Side-chain swaps in an antibody Fv against a Nostocales toxin-antitoxin repressor

Target, a cytotoxic translational repressor of a toxin-antitoxin stability system: MSYQVQVLSTAVQQIERLNSQVQQQVMKKLEDLASNPIPEGARNLAVGENLYLVVINEYRIVYHIQEQDLLITVTKVAHSQDY

Starting Fv: VH: EVQLQESGPSLVKPSQTLSLTCSVTGDTSTAVRWSWIRKFPGNKLEYMGYIFLSGNTDYHPSLKSRISITRDTSKNQHYLQLSSVTTEDTATYYCANLMPFYWGEGTLVTVSA VL: DIVLTQSPATLSVTPGDSVSLSCRASQSVDDLLHWYQQKSHESPRLLIKYATTLQSGIPSRFSGSGSGTDFTLSINSVETEDFGMYFCQQGYSDLFTFGGGTKLEIK

Here is the predicted structure of the unmutated complex.
Amino acid sequence: MSYQVQVLSTAVQQIERLNSQVQQQVMKKLEDLASNPIPEGARNLAVGENLYLVVINEYRIVYHIQEQDLLITVTKVAHSQDY
Amino acid sequence: EVQLQESGPSLVKPSQTLSLTCSVTGDTSTAVRWSWIRKFPGNKLEYMGYIFLSGNTDYHPSLKSRISITRDTSKNQHYLQLSSVTTEDTATYYCANLMPFYWGEGTLVTVSA
Amino acid sequence: DIVLTQSPATLSVTPGDSVSLSCRASQSVDDLLHWYQQKSHESPRLLIKYATTLQSGIPSRFSGSGSGTDFTLSINSVETEDFGMYFCQQGYSDLFTFGGGTKLEIK
């Protein structure tokens, strides 16, 4: 059973500012998260409950997992230096 | 699952404005770019342009003077307007999202006197 | 504009044959190259995404390879339902482009 992935409007705006190849790579990563929400290399940020970070080159995707609802919510997509 | 359906007139006269609606159902929270694509007779596909959730757009350079893509998020609809059409605009028009990959059924629009 | 050149324009084959379709990009598109099948009066059907990833529900006789500028769609043992048009599409530039297509037809 795969997770449903949602992207907060603020994170959508962050994605919109990326060039097209990075946008595609982000979308590919979100697709992978739907079937494997905690891949190798994902970091539990511990400060928040069920808050994780994955990396794409210079960019970070921050997301929240609600296991009971099979829901992932992407809260931030940013360059590593802006994290 | 996401479903897309185009609607609008199938026949448009030269010099008029072609207006199409894309109605979307299902969960679209991961869809970043809502696009219009057309297929000409002879199987050539053209990516016409897209609109972001923010309302920002980008259009194919050959169409910039004639195209408008807009949206109504409360109705889950996206719209194509193409002004000053000629017979060369006869094509099957698709709404689509290519991130992730969703295609509408397509609607044939014929431009003829 | 990133131009995608597909070859051959037409492939005539007998069911059971194995074939390869080529898509060449005018500049590198990394792995952001996708393959579609389109039959008459239907919408494009995604086959392969990101150059090599088989789309869910697509038969395993389809496969994709390549990166950068040279990409191949392979169909192992063509079946009668496979005849139709095949397009590549790049997702690298701000405005996506499509190849001119390869028609796969029965010999």
């Amino acid at each position: 059973m795969s997770y449903q992935v949602q992207v907060l409007s603020t994170a959508v705006q962050q994605i919109e500012r990326l060039n097209s190849q990075v946008q595609q790579q982000v979308m590919k990563k979100l697709e992978d998260l739907a079937s494997n929400p905690i891949p190798e290399g994902a970091r539990n940020l511990a400060v928040g409950e069920n808050l994780y970070l994955v990396v794409i080159n210079e960019y970070r995707i921050v997301y929240h997992i609600q296991e009971q609802d099979l829901l992932i919510t992407v809260t931030k997509v940013a360059h590593s230096q802006d994290y | 699952e996401v479903q897309l359906q185009e609607s609008g007139p199938s026949l448009v006269k030269p010099s008029q404005t072609l207006s199409l609606t894309c109605s979307v159902t299902g969960d679209t929270s991961t869809a970043v770019r809502w696009s219009w694509i057309r297929k000409f007779p002879g199987n050539k596909l053209e990516y016409m342009g897209y609109i972001f959730l923010s309302g920002n757009t980008d259009y194919h350079p050959s169409l910039k003077s004639r195209i408008s893509i807009t949206r109504d998020t409360s109705k889950n609809q996206h719209y194509l307007q193409l002004s000053s059409v000629t017979t060369e605009d006869t094509a099957t028009y698709y709404c689509a999202n290519l991130m992730p990959f969703y295609w509408g059924e397509g609607t044939l629009v014929t431009v003829s006197a | 504009d990133i131009v995608l050149t597909q070859s051959p324009a037409t492939l005539s084959v007998t069911p059971g044959d194995s074939v390869s379709l080529s898509c060449r990009a005018s500049q590198s598109v990394d792995d952001l190259l996708h393959w579609y099948q389109q039959k008459s009066h239907e919408s494009p059907r995604l086959l392969i995404k990101y150059a090599t990833t088989l789309q869910s529900g697509i038969p395993s006789r389809f496969s994709g390879s390549g990166s950068g500028t040279d990409f191949t769609l392979s169909i192992n043992s063509v079946e009668t339902e496979d005849f139709g048009m095949y397009f590549c599409q790049q997702g690298y530039s701000d405005l996506f482009t499509f190849g001119g297509g390869t028609k796969l037809e029965i010999k």

The site covered the target's helical stretch from V12 to E31 and its strand from Q4 to V7. Binder residues are marked heavy or light and numbered sequentially along each chain; unmarked residues are the target's. All structures and binding outcomes here were computed, and none came from an assay. The starting Fv was the first reference.

Design 1. Heavy V32W was paired with light K49Y. The valine had rested against I15 and M27, and the framework lysine had formed a salt bridge with E31. Against the target, the variant was predicted to perform far worse than the reference. It yielded no reliable bound structure. Tryptophan may have been too bulky, and tyrosine could not supply the lysine's charge, but the two effects were not separated.

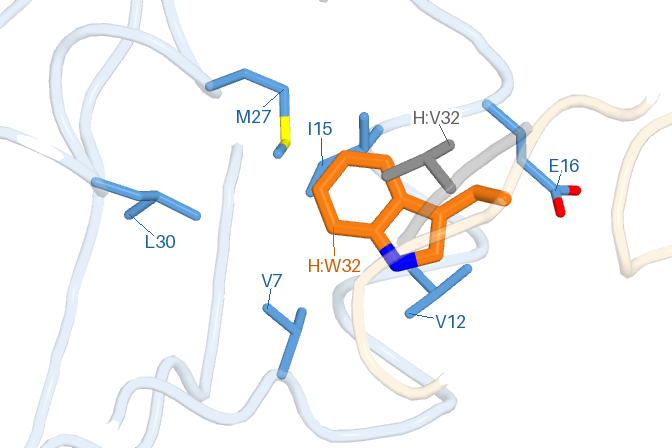
Heavy V32W near target I15 and M27, with the old side chain gray, the new one orange and target residues blue. Each close-up shows one of several predicted models, with close polar atoms joined by dashes; the text goes by what most predictions agree on, which may be fewer bonds.

Design 2. Heavy N56R replaced an asparagine with no steady contact, and light Y92V a tyrosine that lay against Q21 and hydrogen-bonded through its backbone to S20 and Q21. The variant's predicted affinity increased, making it the reference. Valine kept those contacts, arginine just reached E16, and light D30 gained a hydrogen bond to Q21. A positive charge near E16 plausibly helped, though either swap could have contributed.

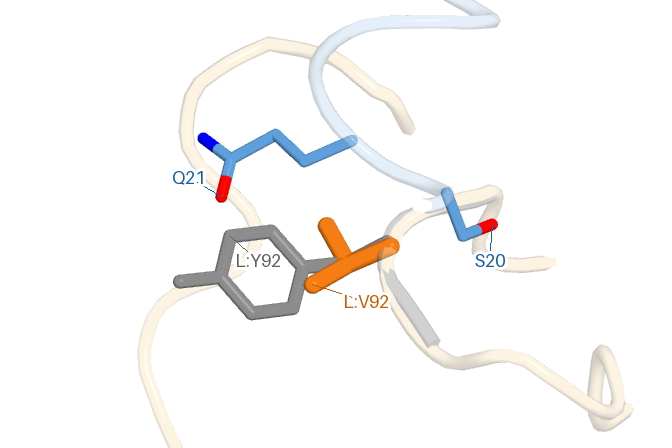
Light Y92V beside target S20 and Q21.

Design 3. Heavy F52S removed an aromatic ring that lay against E16. The variant was predicted to bind the target far worse. Serine still touched E16 and added a hydrogen bond, but heavy S29 and T30 lost their packing against the target strand. A small polar group apparently could not replace the ring's broad surface.

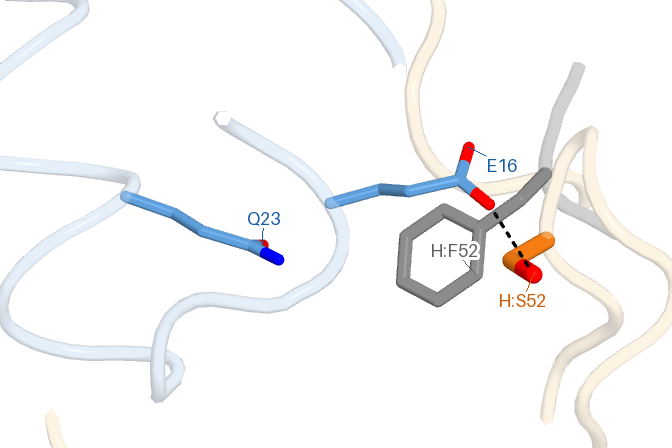
Heavy F52S with target E16 and Q23.

Design 4. The swaps were heavy L53Y, heavy P100Q and light V92Y. Leucine had touched S9 and V12 and bonded to E16 through its backbone, proline had grazed M27, and valine had contacted S20 and Q21. Modelled performance was on par with the reference, which was kept. Glutamine settled against M27 and heavy R56 formed a salt bridge with E16, while backbone bonds from heavy 53 to E16 and light 92 to S20 disappeared. Gains and losses may have cancelled.

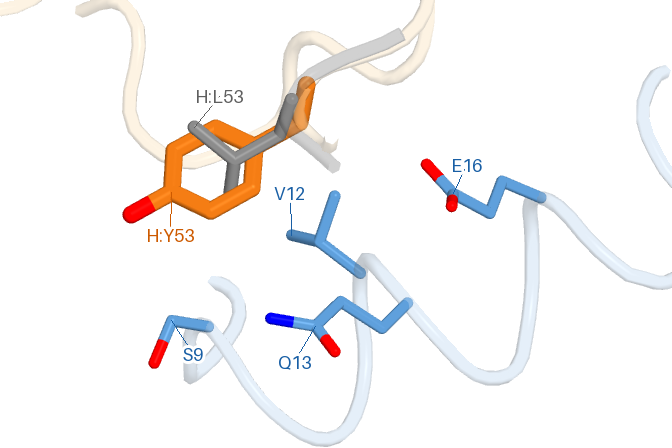
Heavy L53Y among target S9, V12, Q13 and E16.

Design 5. Heavy F101Q changed a residue with no steady contact, and light K49R changed the salt-bridge partner of E31. Computed affinity decreased. Arginine preserved the bridge and glutamine made no steady contact, while heavy L53 and S54 lost their backbone bonds to E16. Contacts at the swapped positions did not explain the decline.

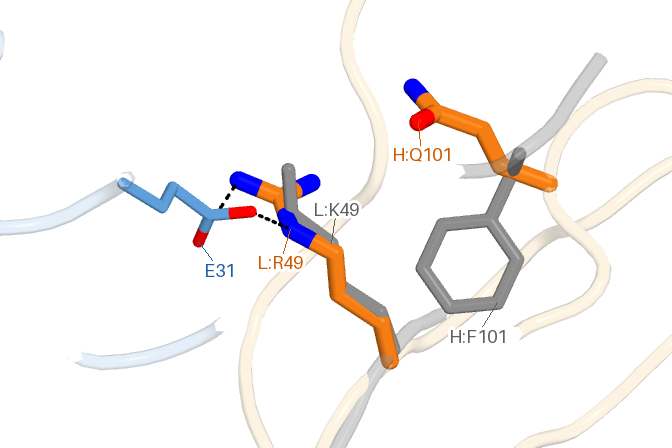
Light K49R and heavy F101Q, shown with target E31.

Design 6. Heavy L53H, heavy P100K and light D94Q were combined. Leucine had contacted S9, V12 and E16, while proline had only brushed M27 and aspartate S20. The variant was predicted to bind better and became the reference. Histidine kept only the backbone bond to E16, and lysine and glutamine remained marginal. Heavy V32 gained packing with E16, and light Y50 with Q24. The Fv may have seated better, but no single swap could be credited.

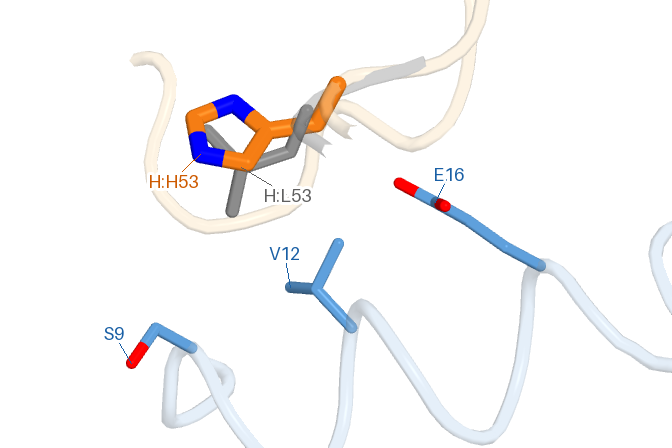
Heavy L53H near target S9, V12 and E16.

Design 7. Heavy T30I replaced a threonine resting on V7, and light Q94D restored aspartate where glutamine had skimmed S20. The variant was expected to perform on par with the reference and was not adopted. Isoleucine lay against S9 and V12 instead. Aspartate hydrogen-bonded to S20 as light S93 lost its bond there, suggesting an even exchange.

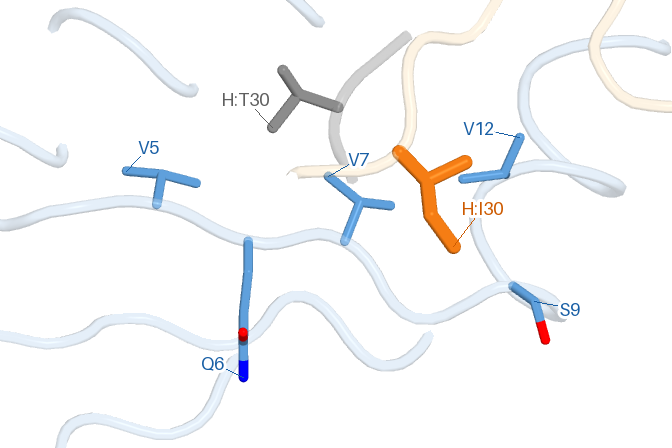
Heavy T30I with target V5, Q6, V7, S9 and V12.

Design 8. The heavy chain took S29G, V32A and F101N. Serine had lightly touched the strand and V12, valine had packed against I15, E16 and M27, and phenylalanine had grazed Q24. Predicted affinity fell sharply. Alanine only brushed E16, the other new residues made no steady contact, and heavy D27 lost its bond to Q4. Lost hydrophobic packing at heavy 32 was a likely contributor, though it was not tested alone.

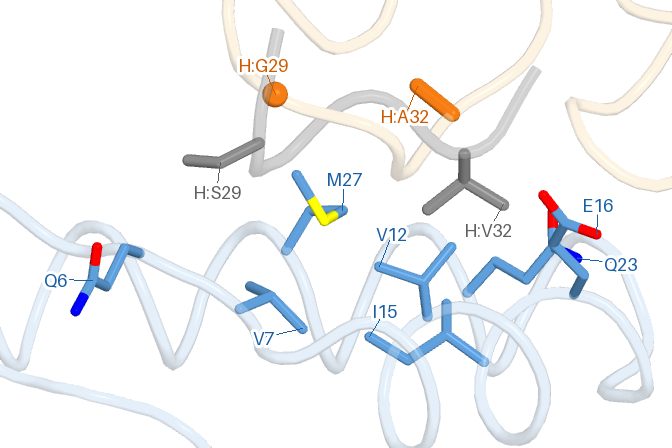
Heavy V32A and S29G near target Q6, V7, I15, E16 and M27.

Design 9. Heavy R56N came with light Y50H and V92A. Arginine had just reached E16, tyrosine had lain against Q24 and K28, and valine had packed and backbone-bonded with Q21. The variant was modelled to bind far worse. Asparagine lost touch with E16, histidine kept only K28, and alanine merely skimmed S20 and Q21. Light H34 also lost its bond to Q24. The smaller side chains probably thinned the interface in several places at once.

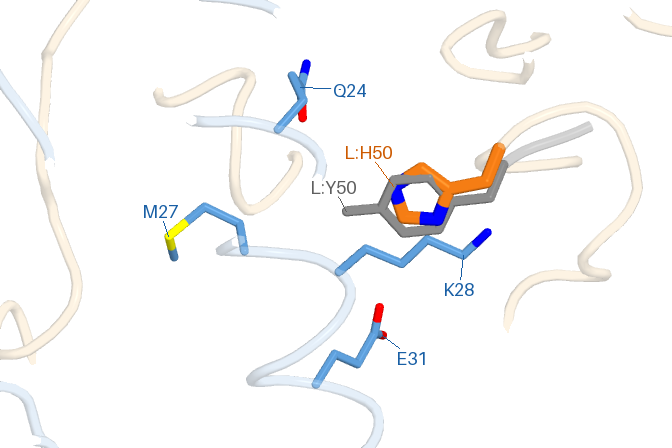
Light Y50H with target Q24, M27, K28 and E31.

Design 10. Heavy R56Y alone replaced the arginine at the edge of E16. Predicted performance was worse than that of the reference. Tyrosine made no steady contact, and a regained bond from heavy R33 to S20 did not compensate. The result suggested that even a loosely placed positive charge was useful near this glutamate.

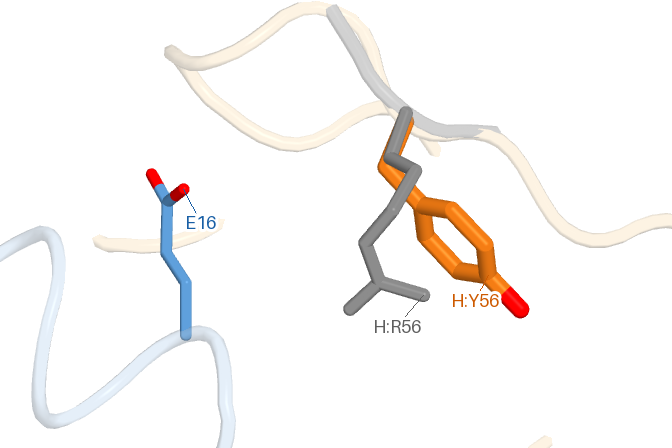
Heavy R56Y beside target E16.

Design 11. Heavy T30I, this time alone, replaced the threonine against V7. Computed affinity was maintained, and the reference stayed. Isoleucine again traded V7 for S9 and V12. The position seemed to accept either branched side chain, with no reward for extra hydrophobicity.

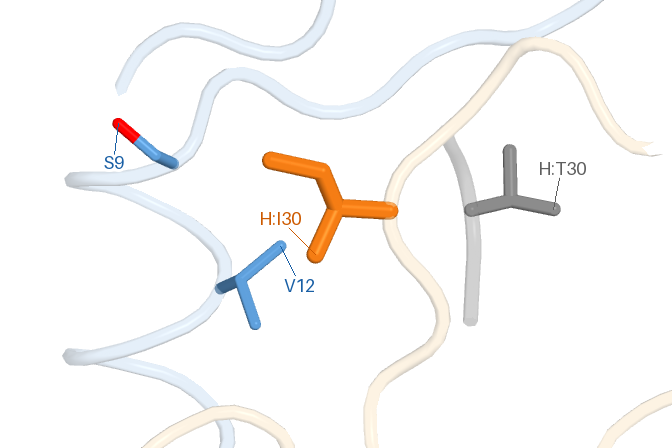
Heavy T30I near target S9 and V12, with the old binder laid onto the new pose.

Design 12. Light V92I and S93A changed neighbours that bonded through their backbones to Q21 and S20, respectively; valine had also packed against Q21. The variant was predicted to bind worse. All these contacts survived, but Q24 lost its backbone bond from heavy L98 and its packing with light Y50. The cost may therefore have come from a shift in seating.

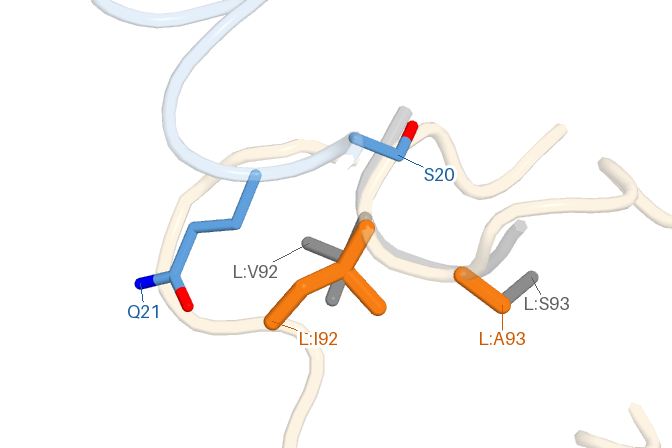
Light V92I and S93A with target S20 and Q21.

Design 13. Heavy F52M and S54N were joined by light L32V. Phenylalanine had covered E16 and Q23, serine had hydrogen-bonded to E16, and leucine had spanned Q21 and Q24. The variant was expected to perform far worse than the reference. Asparagine kept the E16 bonds, but methionine lost Q23 and valine lost Q21. Reduced packing was a plausible cause, consistent with the earlier cost of removing the heavy F52 ring.

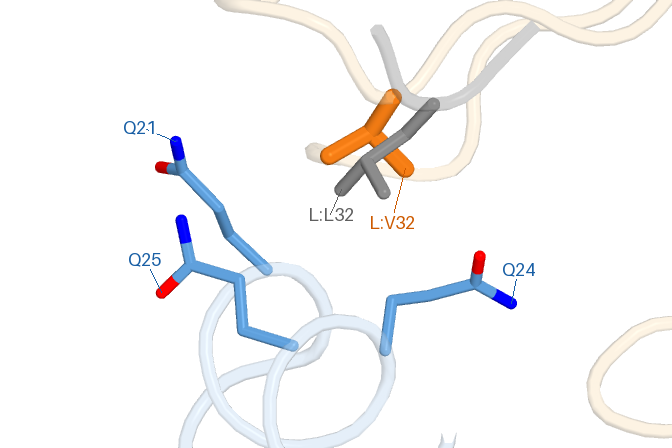
Light L32V near target Q21, Q24 and Q25.

Design 14. Heavy M99L replaced a methionine lying against Q23 and Q24. Predicted affinity increased, and the variant became the reference. Leucine kept both partners, while heavy S29 gained a backbone bond with V7 and heavy R33 bonded to S20 and Q23. Some light-chain contact with Q21 was lost, as was the heavy L98 bond to Q24. The less flexible leucine may have positioned the heavy chain more favorably.

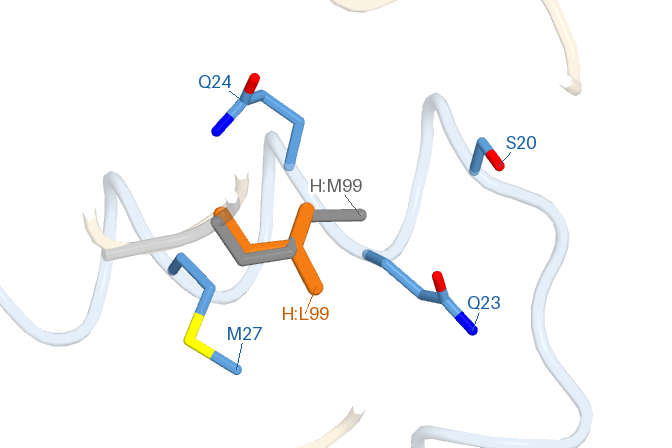
Heavy M99L among target S20, Q23, Q24 and M27.

Design 15. Heavy R56W replaced an arginine that by now formed a salt bridge with E16 and a hydrogen bond to its backbone. The variant was modelled to bind worse. Tryptophan made no steady contact. As with tyrosine, a large neutral ring appeared to be a poor substitute for the charge.

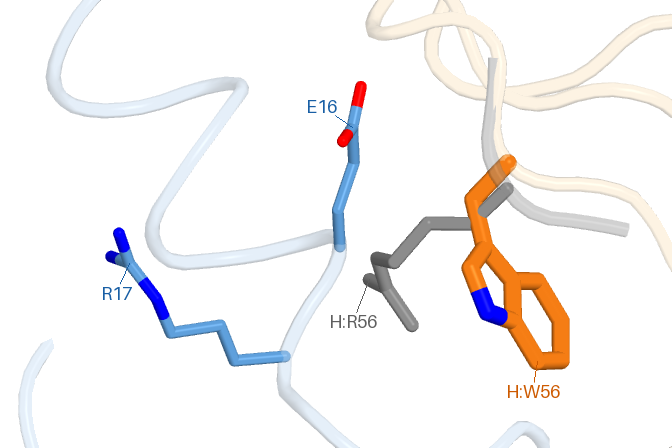
Heavy R56W with target E16 and R17.

Design 16. Heavy L99T and F101W replaced the leucine against Q23 and Q24 and the phenylalanine grazing Q24. Predicted performance was far worse than that of the reference. Threonine touched M27 instead, tryptophan only brushed E31, and heavy D27 and S29 lost their bonds to the strand. Threonine may have been too short and polar, although the larger ring could also have disturbed the fit.

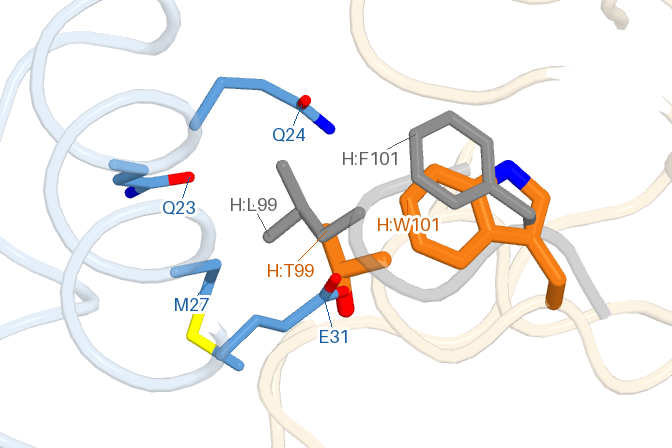
Heavy L99T and F101W near target Q23, Q24, M27 and E31.

Design 14 was the best overall, with predicted binding far better than the start and a confidently modelled interface. It carried heavy L53H, N56R, M99L and P100K, and light Y92V and D94Q.

Final Fv: VH: EVQLQESGPSLVKPSQTLSLTCSVTGDTSTAVRWSWIRKFPGNKLEYMGYIFHSGRTDYHPSLKSRISITRDTSKNQHYLQLSSVTTEDTATYYCANLLKFYWGEGTLVTVSA VL: DIVLTQSPATLSVTPGDSVSLSCRASQSVDDLLHWYQQKSHESPRLLIKYATTLQSGIPSRFSGSGSGTDFTLSINSVETEDFGMYFCQQGVSQLFTFGGGTKLEIK

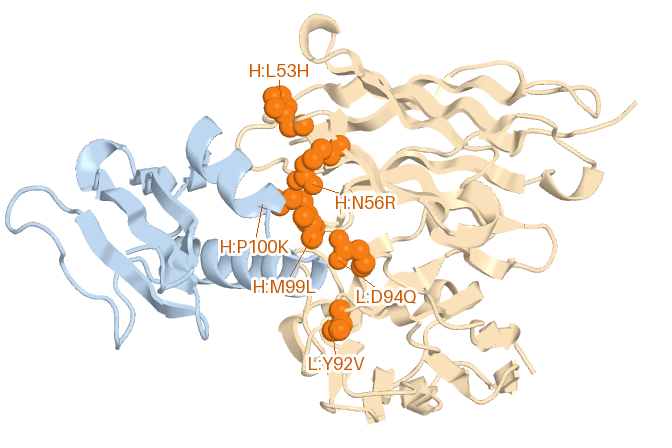
The final complex, with the target pale blue, the binder pale orange and side chains that differ from the start as orange spheres.

For this target, the predictions favored close packing along the helices: valine at heavy 32 against I15 and M27, phenylalanine at heavy 52 over E16 and Q23, and leucine at heavy 99 against Q23 and Q24. Light L32, Y50 and V92 extended that surface over Q21, Q24 and K28. Complementary charges accompanied the packing, with heavy R56 at E16, light D31 at K28 and light K49 at E31. Hydrogen bonds came from heavy D27 and S29 to the strand, heavy H53 and S54 to E16, heavy R33 to S20 and Q23, light H34 to Q24 and light Q94 to S20. Heavy 30 tolerated threonine or isoleucine.

The clearest swaps to avoid, each predicted to weaken binding on its own, were serine at heavy 52 and aromatic residues at heavy 56. Resizing heavy V32, shrinking the light-chain packing residues and replacing heavy F101 or light K49 were also disfavored, though only in combination with other swaps.